The target is bis(5'-nucleosyl)-tetraphosphatase [asymmetrical] from Eubacteriales.

Target sequence: MQYEVSSGAVVFTRKDNDIYFVIVKSLEGFYGFPKGHIEGNETEEETALRELYEEIGIRPQIIVGFRTTDEHPIPDKKDVIKRIIYFLAEYDNQQICYQEEELEGAYLVTYEEAMNAFQFESSKRILNEAKEFIE

Starting binder sequence: MNKFIRQIIRALADELKDPERAERLRSVAKLAAKIPASELDDFYEVYFGLVDALEKGEITPEEMAEAFEKYFKAKYERYLKKKAQ

Structure prediction before any mutation:
Amino acid sequence: MQYEVSSGAVVFTRKDNDIYFVIVKSLEGFYGFPKGHIEGNETEEETALRELYEEIGIRPQIIVGFRTTDEHPIPDKKDVIKRIIYFLAEYDNQQICYQEEELEGAYLVTYEEAMNAFQFESSKRILNEAKEFIE
Amino acid sequence: MNKFIRQIIRALADELKDPERAERLRSVAKLAAKIPASELDDFYEVYFGLVDALEKGEITPEEMAEAFEKYFKAKYERYLKKKAQ
Repeated sequence: MQYEVSSGAVVFTRKDNDIYFVIVKSLEGFYGFPKGHIEGNETEEETALRELYEEIGIRPQIIVGFRTTDEHPIPDKKDVIKRIIYFLAEYDNQQICYQEEELEGAYLVTYEEAMNAFQFESSKRILNEAKEFIE
Repeated sequence: MNKFIRQIIRALADELKDPERAERLRSVAKLAAKIPASELDDFYEVYFGLVDALEKGEITPEEMAEAFEKYFKAKYERYLKKKAQ
């Protein structure tokens, strides 16, 4: 069993007494979290932080203790699983600047807004795990 | 990957009630064949997500077909931009 690995994060910020999450919309129209392939000898955390800066222009801090995954098979590759690792990361006082070459948008949203936007159950699960960890 | 895409598009097109929509979806398979697999690295993530939504009744076969159309058109347009550089 071999893995093809990507890494990213659920990114949030606090405004007054409320928590807001960052979600991205792909050019293909799907909402999700920023993530990308591990490059070279990067750790999972290094990949997540690099992809966050590249895709949404922020440098958040990873919250210790949260790591979750989404996995699916790759049907045309024998014994290969795609694994996407998600950390939890908090930022403050930074402006989101998304990469228009890969994304249609990046949005700062409430939990409910994100849940209504997500089309895939895995994204909803990951967000719920993050919200419960924060609270 | 290309054979898998053709098989799922054929199966989905057979489930659509509108023949014009079914034919439009089948033409998307031809478009997909022009895209290198390296430009479709998130396809299986999208495919499995859509299958889950369909099985739960959250989307219809028509909505799944529209999602595939948008997916491959966007990937093809991005691929053409990369070639033009």

All complexes here are modeled, and the binding outcomes drawn from them are predictions rather than measurements.

## Variant 1

Problem: The starting design is the first reference. What does M1N+N2K, in the binder's N-terminal loop, do to it?

Solution: Computed binding goes up, and this variant becomes the reference. Met1 made a backbone hydrogen bond to target Asp76, while Asn2 had no stable partner. Asn1 and Lys2 only graze Asp76, but binder Phe4 gains a backbone hydrogen bond to it. The terminus may sit better this way, though neither substitution can be credited alone.

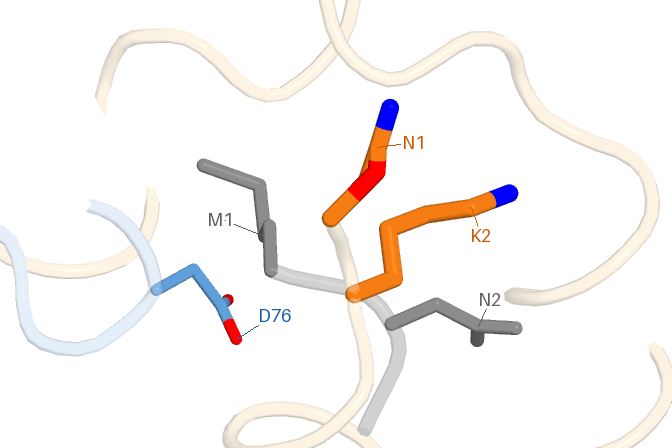
M1N+N2K near target Asp76, with the old binder overlaid on the new pose, old side chains in gray, new ones in orange and the target residue in blue. Here and below, any dashes link polar atoms that lie close in one sampled model; only those that persist from model to model count as bonds in the text.

## Variant 2

Problem: How does the binder fare with L50A in helix 3?

Solution: The substitution is computed to be strongly unfavorable. Leu50 rests against target Phe120, and with alanine there the binder cannot be placed reliably. A methyl group is probably too short to cover that aromatic ring.

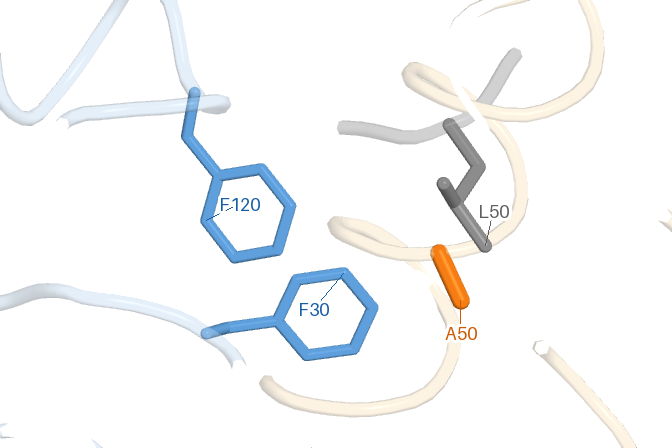
L50A with target Phe30 and Phe120.

## Variant 3

Problem: What follows from L50M+K56E, both in helix 3?

Solution: Computed binding goes down sharply. Met50 keeps leucine's contact with target Phe120 and also reaches Phe30. Binder Lys56 formed a salt bridge with target Glu121, whereas Glu56 merely lies against it. Elsewhere, binder Glu58 gains a salt bridge to target Lys124, and binder Lys70 leaves target Glu28. Putting two acids together is a plausible cause, but methionine may share the blame.

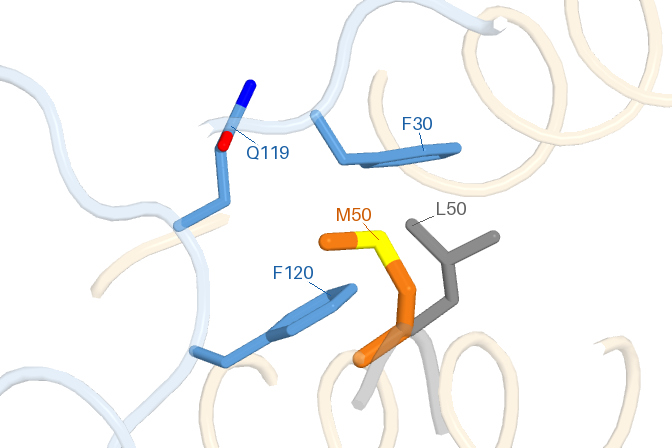
L50M beside target Phe30, Gln119 and Phe120.

## Variant 4

Problem: How does F48M+K70R, spanning helices 3 and 4, compare with the reference?

Solution: It is inferior by the score, and the binder adopts a different pose. Phe48 lay across target His72, Pro73 and Pro75, but Met48 meets Ile74 instead. Arg70 retains lysine's contact with target Glu28 while approaching the like charge of target Lys25. Either the lost ring or the repulsion could be responsible.

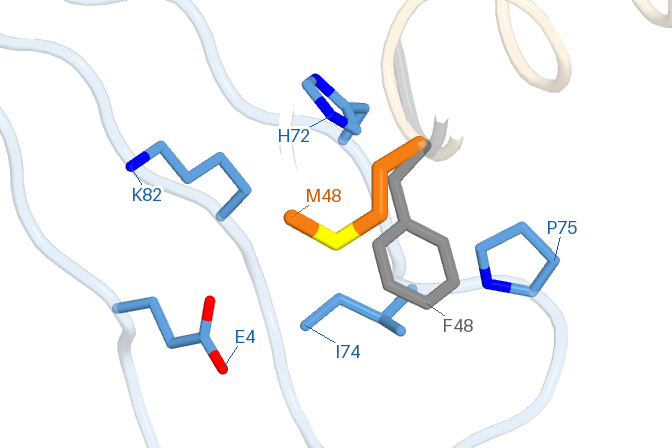
F48M near target His72, Ile74 and Pro75, with the old binder overlaid on the new pose.

## Variant 5

Problem: What is the effect of V46F in helix 3?

Solution: Computed binding goes down a long way. Val46 sits against target Phe30, and the variant yields no trustworthy complex. Although two aromatic rings can pair well, the space here probably fits only a compact side chain.

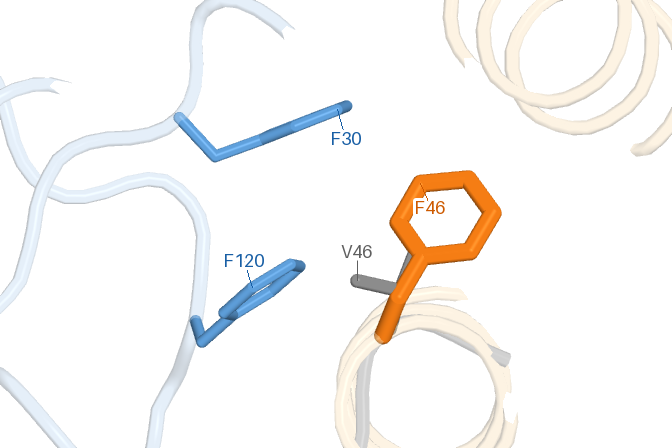
V46F with target Phe30 and Phe120.

## Variant 6

Problem: Does A67V in helix 4 help or hurt?

Solution: It is computed to be highly unfavorable. Ala67 just brushes target Phe30, whereas Val67 presses against it. More hydrophobic contact is not automatically useful: the branched side chain may crowd the ring, and valine also suits a helix less well than alanine.

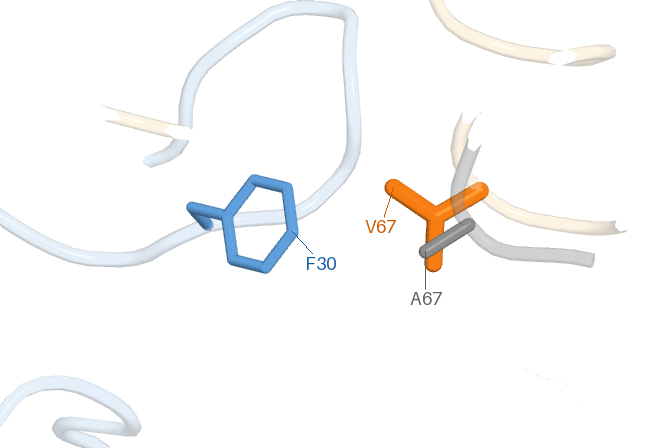
A67V next to target Phe30.

## Variant 7

Problem: What happens with N1F at the binder's N-terminus?

Solution: The variant is far inferior by the score. Asn1 lightly touched target Asp76, while Phe1 settles on target Pro75 and the pose shifts. Binder Phe4 loses Pro75, and both it and binder Tyr44 lose their hydrogen bonds to Asp76. Tyr44 gains target Pro73, and binder Asp41 gains target Ile74 but nears the like charge of Glu4. The new ring seems to displace Phe4 from a better arrangement.

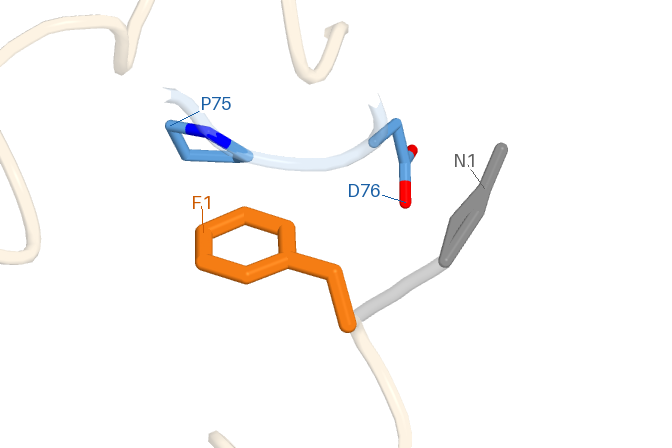
N1F with target Pro75 and Asp76, the old binder overlaid on the new pose.

## Variant 8

Problem: How does the design respond to Y71K in helix 4?

Solution: Computed binding goes down steeply. Tyr71 lies against target Glu28, and with Lys71 no dependable pose emerges. Lysine could in principle pair with that acid, so the result suggests that the ring's shape and packing matter more here than charge.

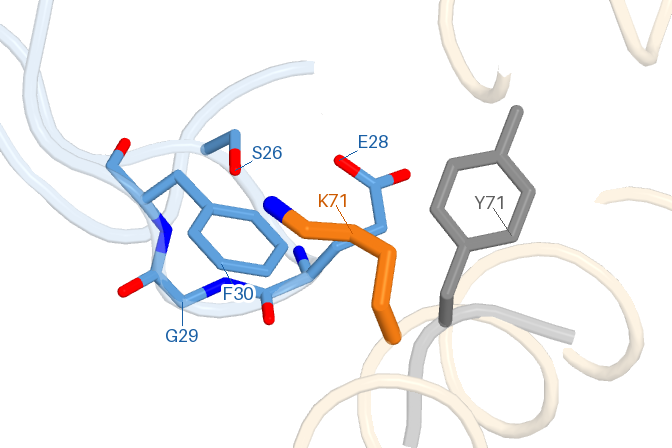
Y71K overlaid on the earlier pose, near target Ser26, Glu28, Gly29 and Phe30.

## Variant 9

Problem: What does A67I do in helix 4?

Solution: The substitution is computed to be unfavorable. Ile67 turns alanine's faint touch on target Phe30 into full contact, but binder Lys70 loses target Glu28. As with valine, a branched side chain appears to fit poorly. The contacts do not explain why the larger isoleucine costs less.

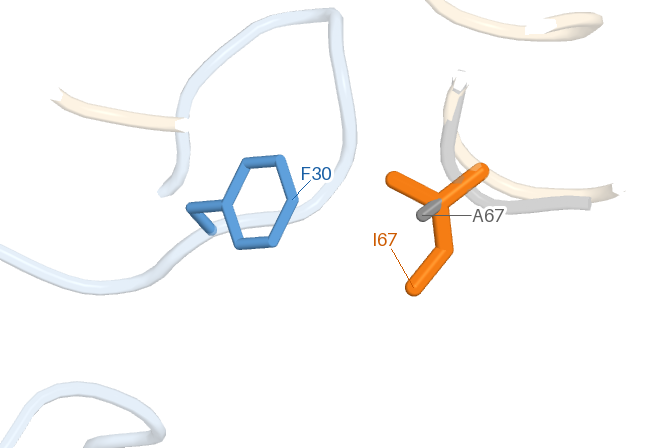
A67I next to target Phe30.

## Variant 10

Problem: How does the binder fare with K70H in helix 4?

Solution: It is superior by the score, and K70H joins M1N+N2K in the reference. His70 keeps lysine's contact with target Glu28 and adds a hydrogen bond to the backbone of target Leu27. That bond, made by a shorter and less flexible side chain, is the likely source of the gain.

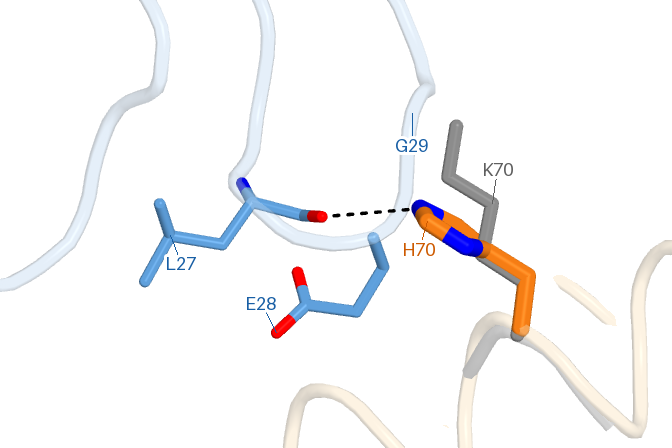
K70H with target Leu27, Glu28 and Gly29.

## Variant 11

Problem: What is the effect of F48M alone, in helix 3?

Solution: Computed binding goes down greatly. Phe48 covers target His72, Pro73 and Pro75, and the methionine variant has no well-defined placement. Flat aromatic faces pack well against proline and histidine rings, which a flexible chain probably cannot imitate. This suggests that F48M also contributed to the loss in variant 4.

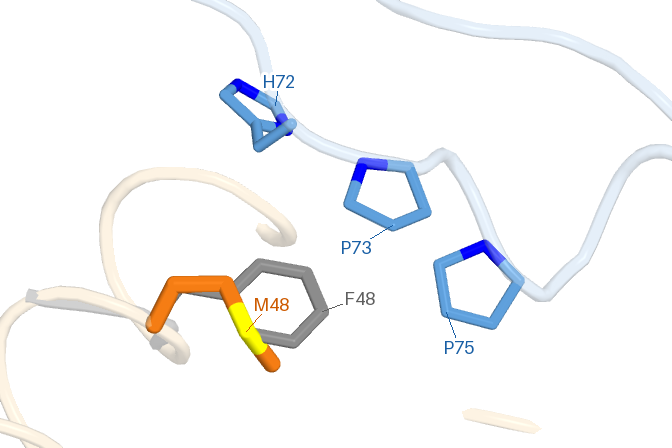
F48M overlaid on the earlier pose, with target His72, Pro73 and Pro75.

## Variant 12

Problem: What follows from F4Y+R78K, in helices 1 and 4?

Solution: The pair is computed to be very unfavorable, and the complex becomes uncertain. In the reference, Phe4 contacts target Pro75 and makes a backbone hydrogen bond to Asp76. Binder Arg78 hydrogen-bonds to the backbone of target Glu101 and forms a salt bridge with Glu102. Tyrosine's hydroxyl may not fit, or lysine may lack arginine's reach, but the effects cannot be separated.

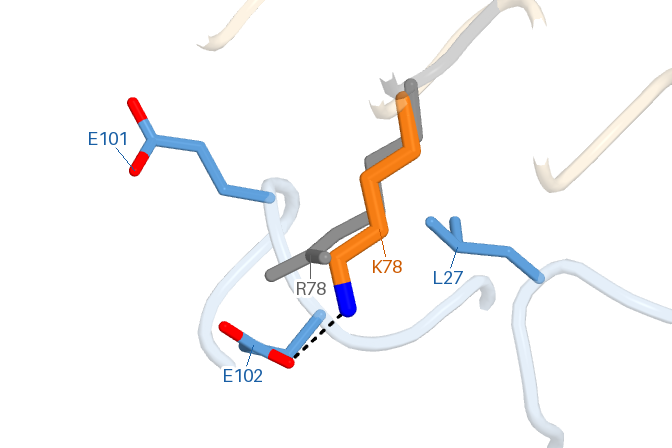
R78K with target Leu27, Glu101 and Glu102.

## Variant 13

Problem: Does A74D in helix 4 help or hurt?

Solution: By the score, the variant is far inferior. Ala74 nestles against target Leu27 and Glu28, and Asp74 leaves the binder without a credible pose. A carboxylate here would presumably be partly buried by the leucine and repelled by the glutamate.

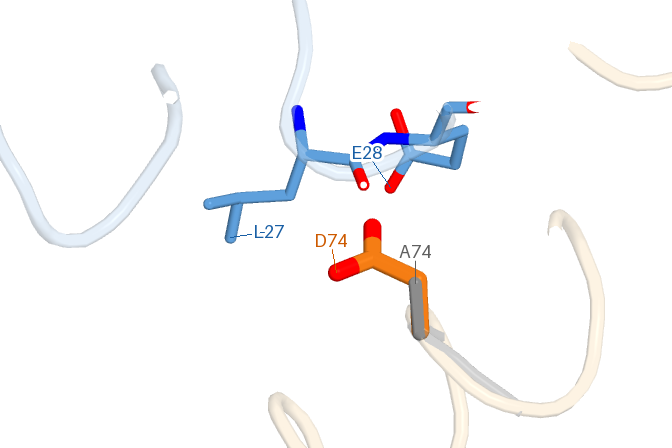
A74D overlaid on the earlier pose, beside target Leu27 and Glu28.

## Variant 14

Problem: What happens with K75E in helix 4?

Solution: Computed binding goes down markedly. Lys75 lies along target Glu28 and forms a salt bridge with it, while the variant cannot be positioned with confidence. Reversing the charge probably turns that attraction into repulsion.

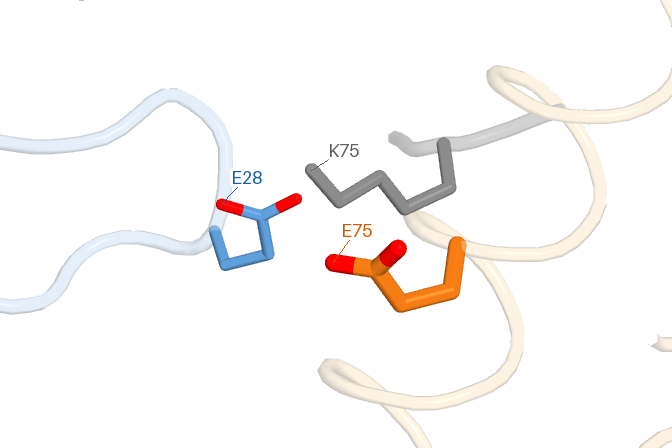
K75E with target Glu28.

## Variant 15

Problem: How does Y44G+Q85M, in helix 3 and at the C-terminus, compare with the reference?

Solution: It is computed to be strongly unfavorable, with no reliable complex. Tyr44 spans target Ile74, Pro75 and Asp76 and hydrogen-bonds to the last, whereas binder Gln85 has no lasting contact. Glycine removes the whole side chain and tends to loosen helices, so Y44G is the likelier cause, though it is not tested alone.

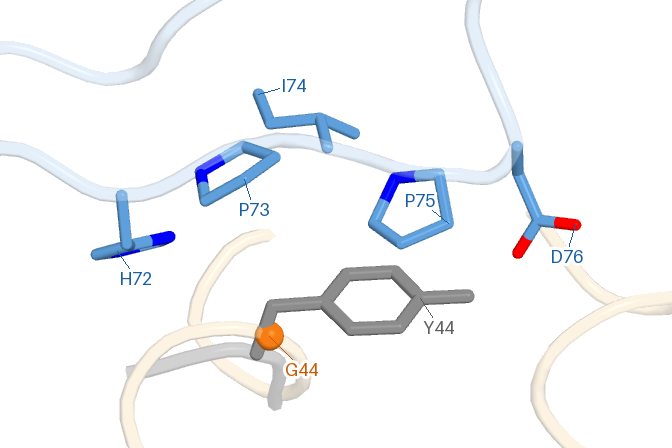
Y44G overlaid on the earlier pose, with target His72 through Asp76.

## Variant 16

Problem: What does R78M do in helix 4?

Solution: Computed binding is essentially unchanged, and the reference keeps Arg78. Methionine gives up the hydrogen bond to the backbone of target Glu101 and the salt bridge with Glu102, and instead leans on target Leu27 and Glu102. The new packing may offset the lost polar contacts, or those may contribute little.

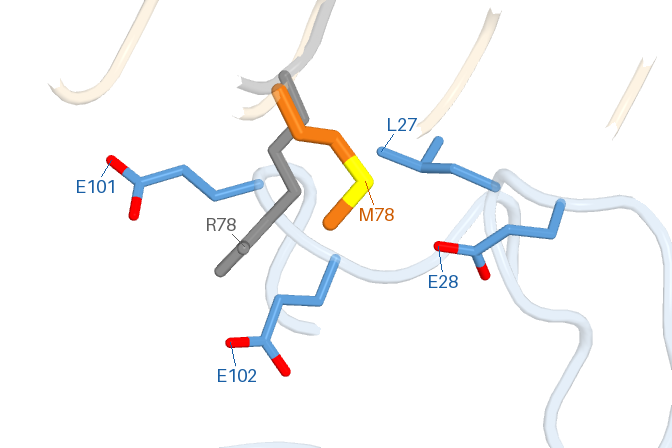
R78M among target Leu27, Glu28, Glu101 and Glu102.

## Variant 17

Problem: How does the design respond to A74V in helix 4?

Solution: The substitution is computed to be favorable and enters the reference. Val74 touches the same target residues as alanine, Leu27 and Glu28. It probably fills the space beside the leucine more completely, without the charge that aspartate brought.

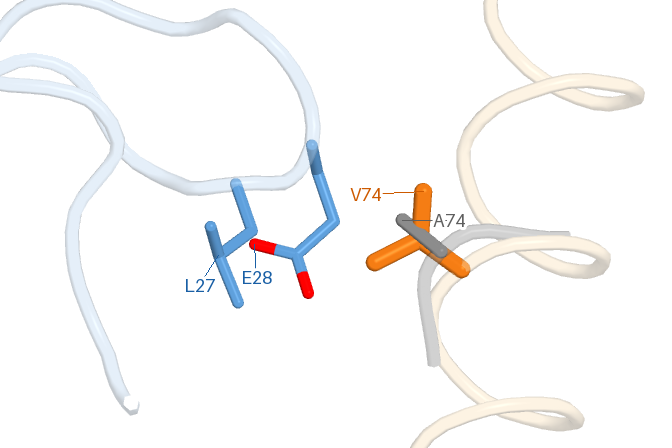
A74V beside target Leu27 and Glu28.

## What the predictions favor

The best design carries M1N+N2K+K70H+A74V. It is far superior to the start by the score, and its interface is modeled with confidence.

Final binder sequence: NKKFIRQIIRALADELKDPERAERLRSVAKLAAKIPASELDDFYEVYFGLVDALEKGEITPEEMAEAFEHYFKVKYERYLKKKAQ

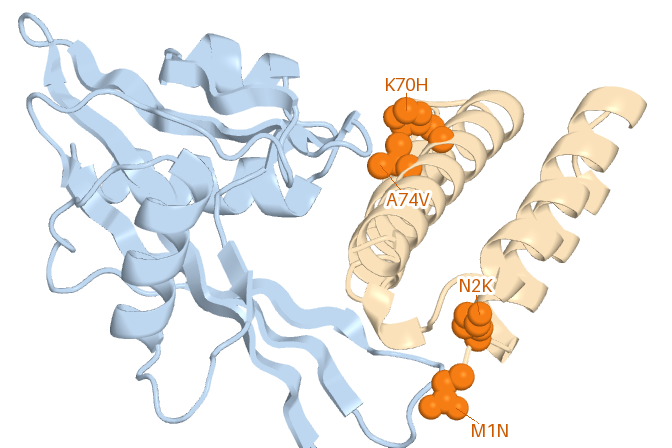
The whole final complex, with the target in pale blue, the binder in pale orange and side chains that differ from the start as orange spheres.

Along the target stretch from His72 to Asp76, the predictions favor aromatic binder residues. The case is clearest for Phe48, while Phe4 and Tyr44 are supported by their contacts and by paired substitutions. At the binder's N-terminus, Asn1 with Lys2 is preferred, and a competing ring at position 1 is best avoided.

Against target Phe30 and Phe120, the favored side chains are nonpolar and closely sized: binder Val46, Leu50 and Ala67. Shrinking position 50 to alanine or adding bulk at 46 or 67 lowers computed binding.

Around target Leu27 and Glu28, the models favor binder His70 for its hydrogen bond, Tyr71 and Val74 for packing, and Lys75 for its salt bridge, while position 78 accepts arginine or methionine. They disfavor acids facing the target's glutamates, at binder positions 74 and 75 and probably at 56, where lysine pairs with target Glu121.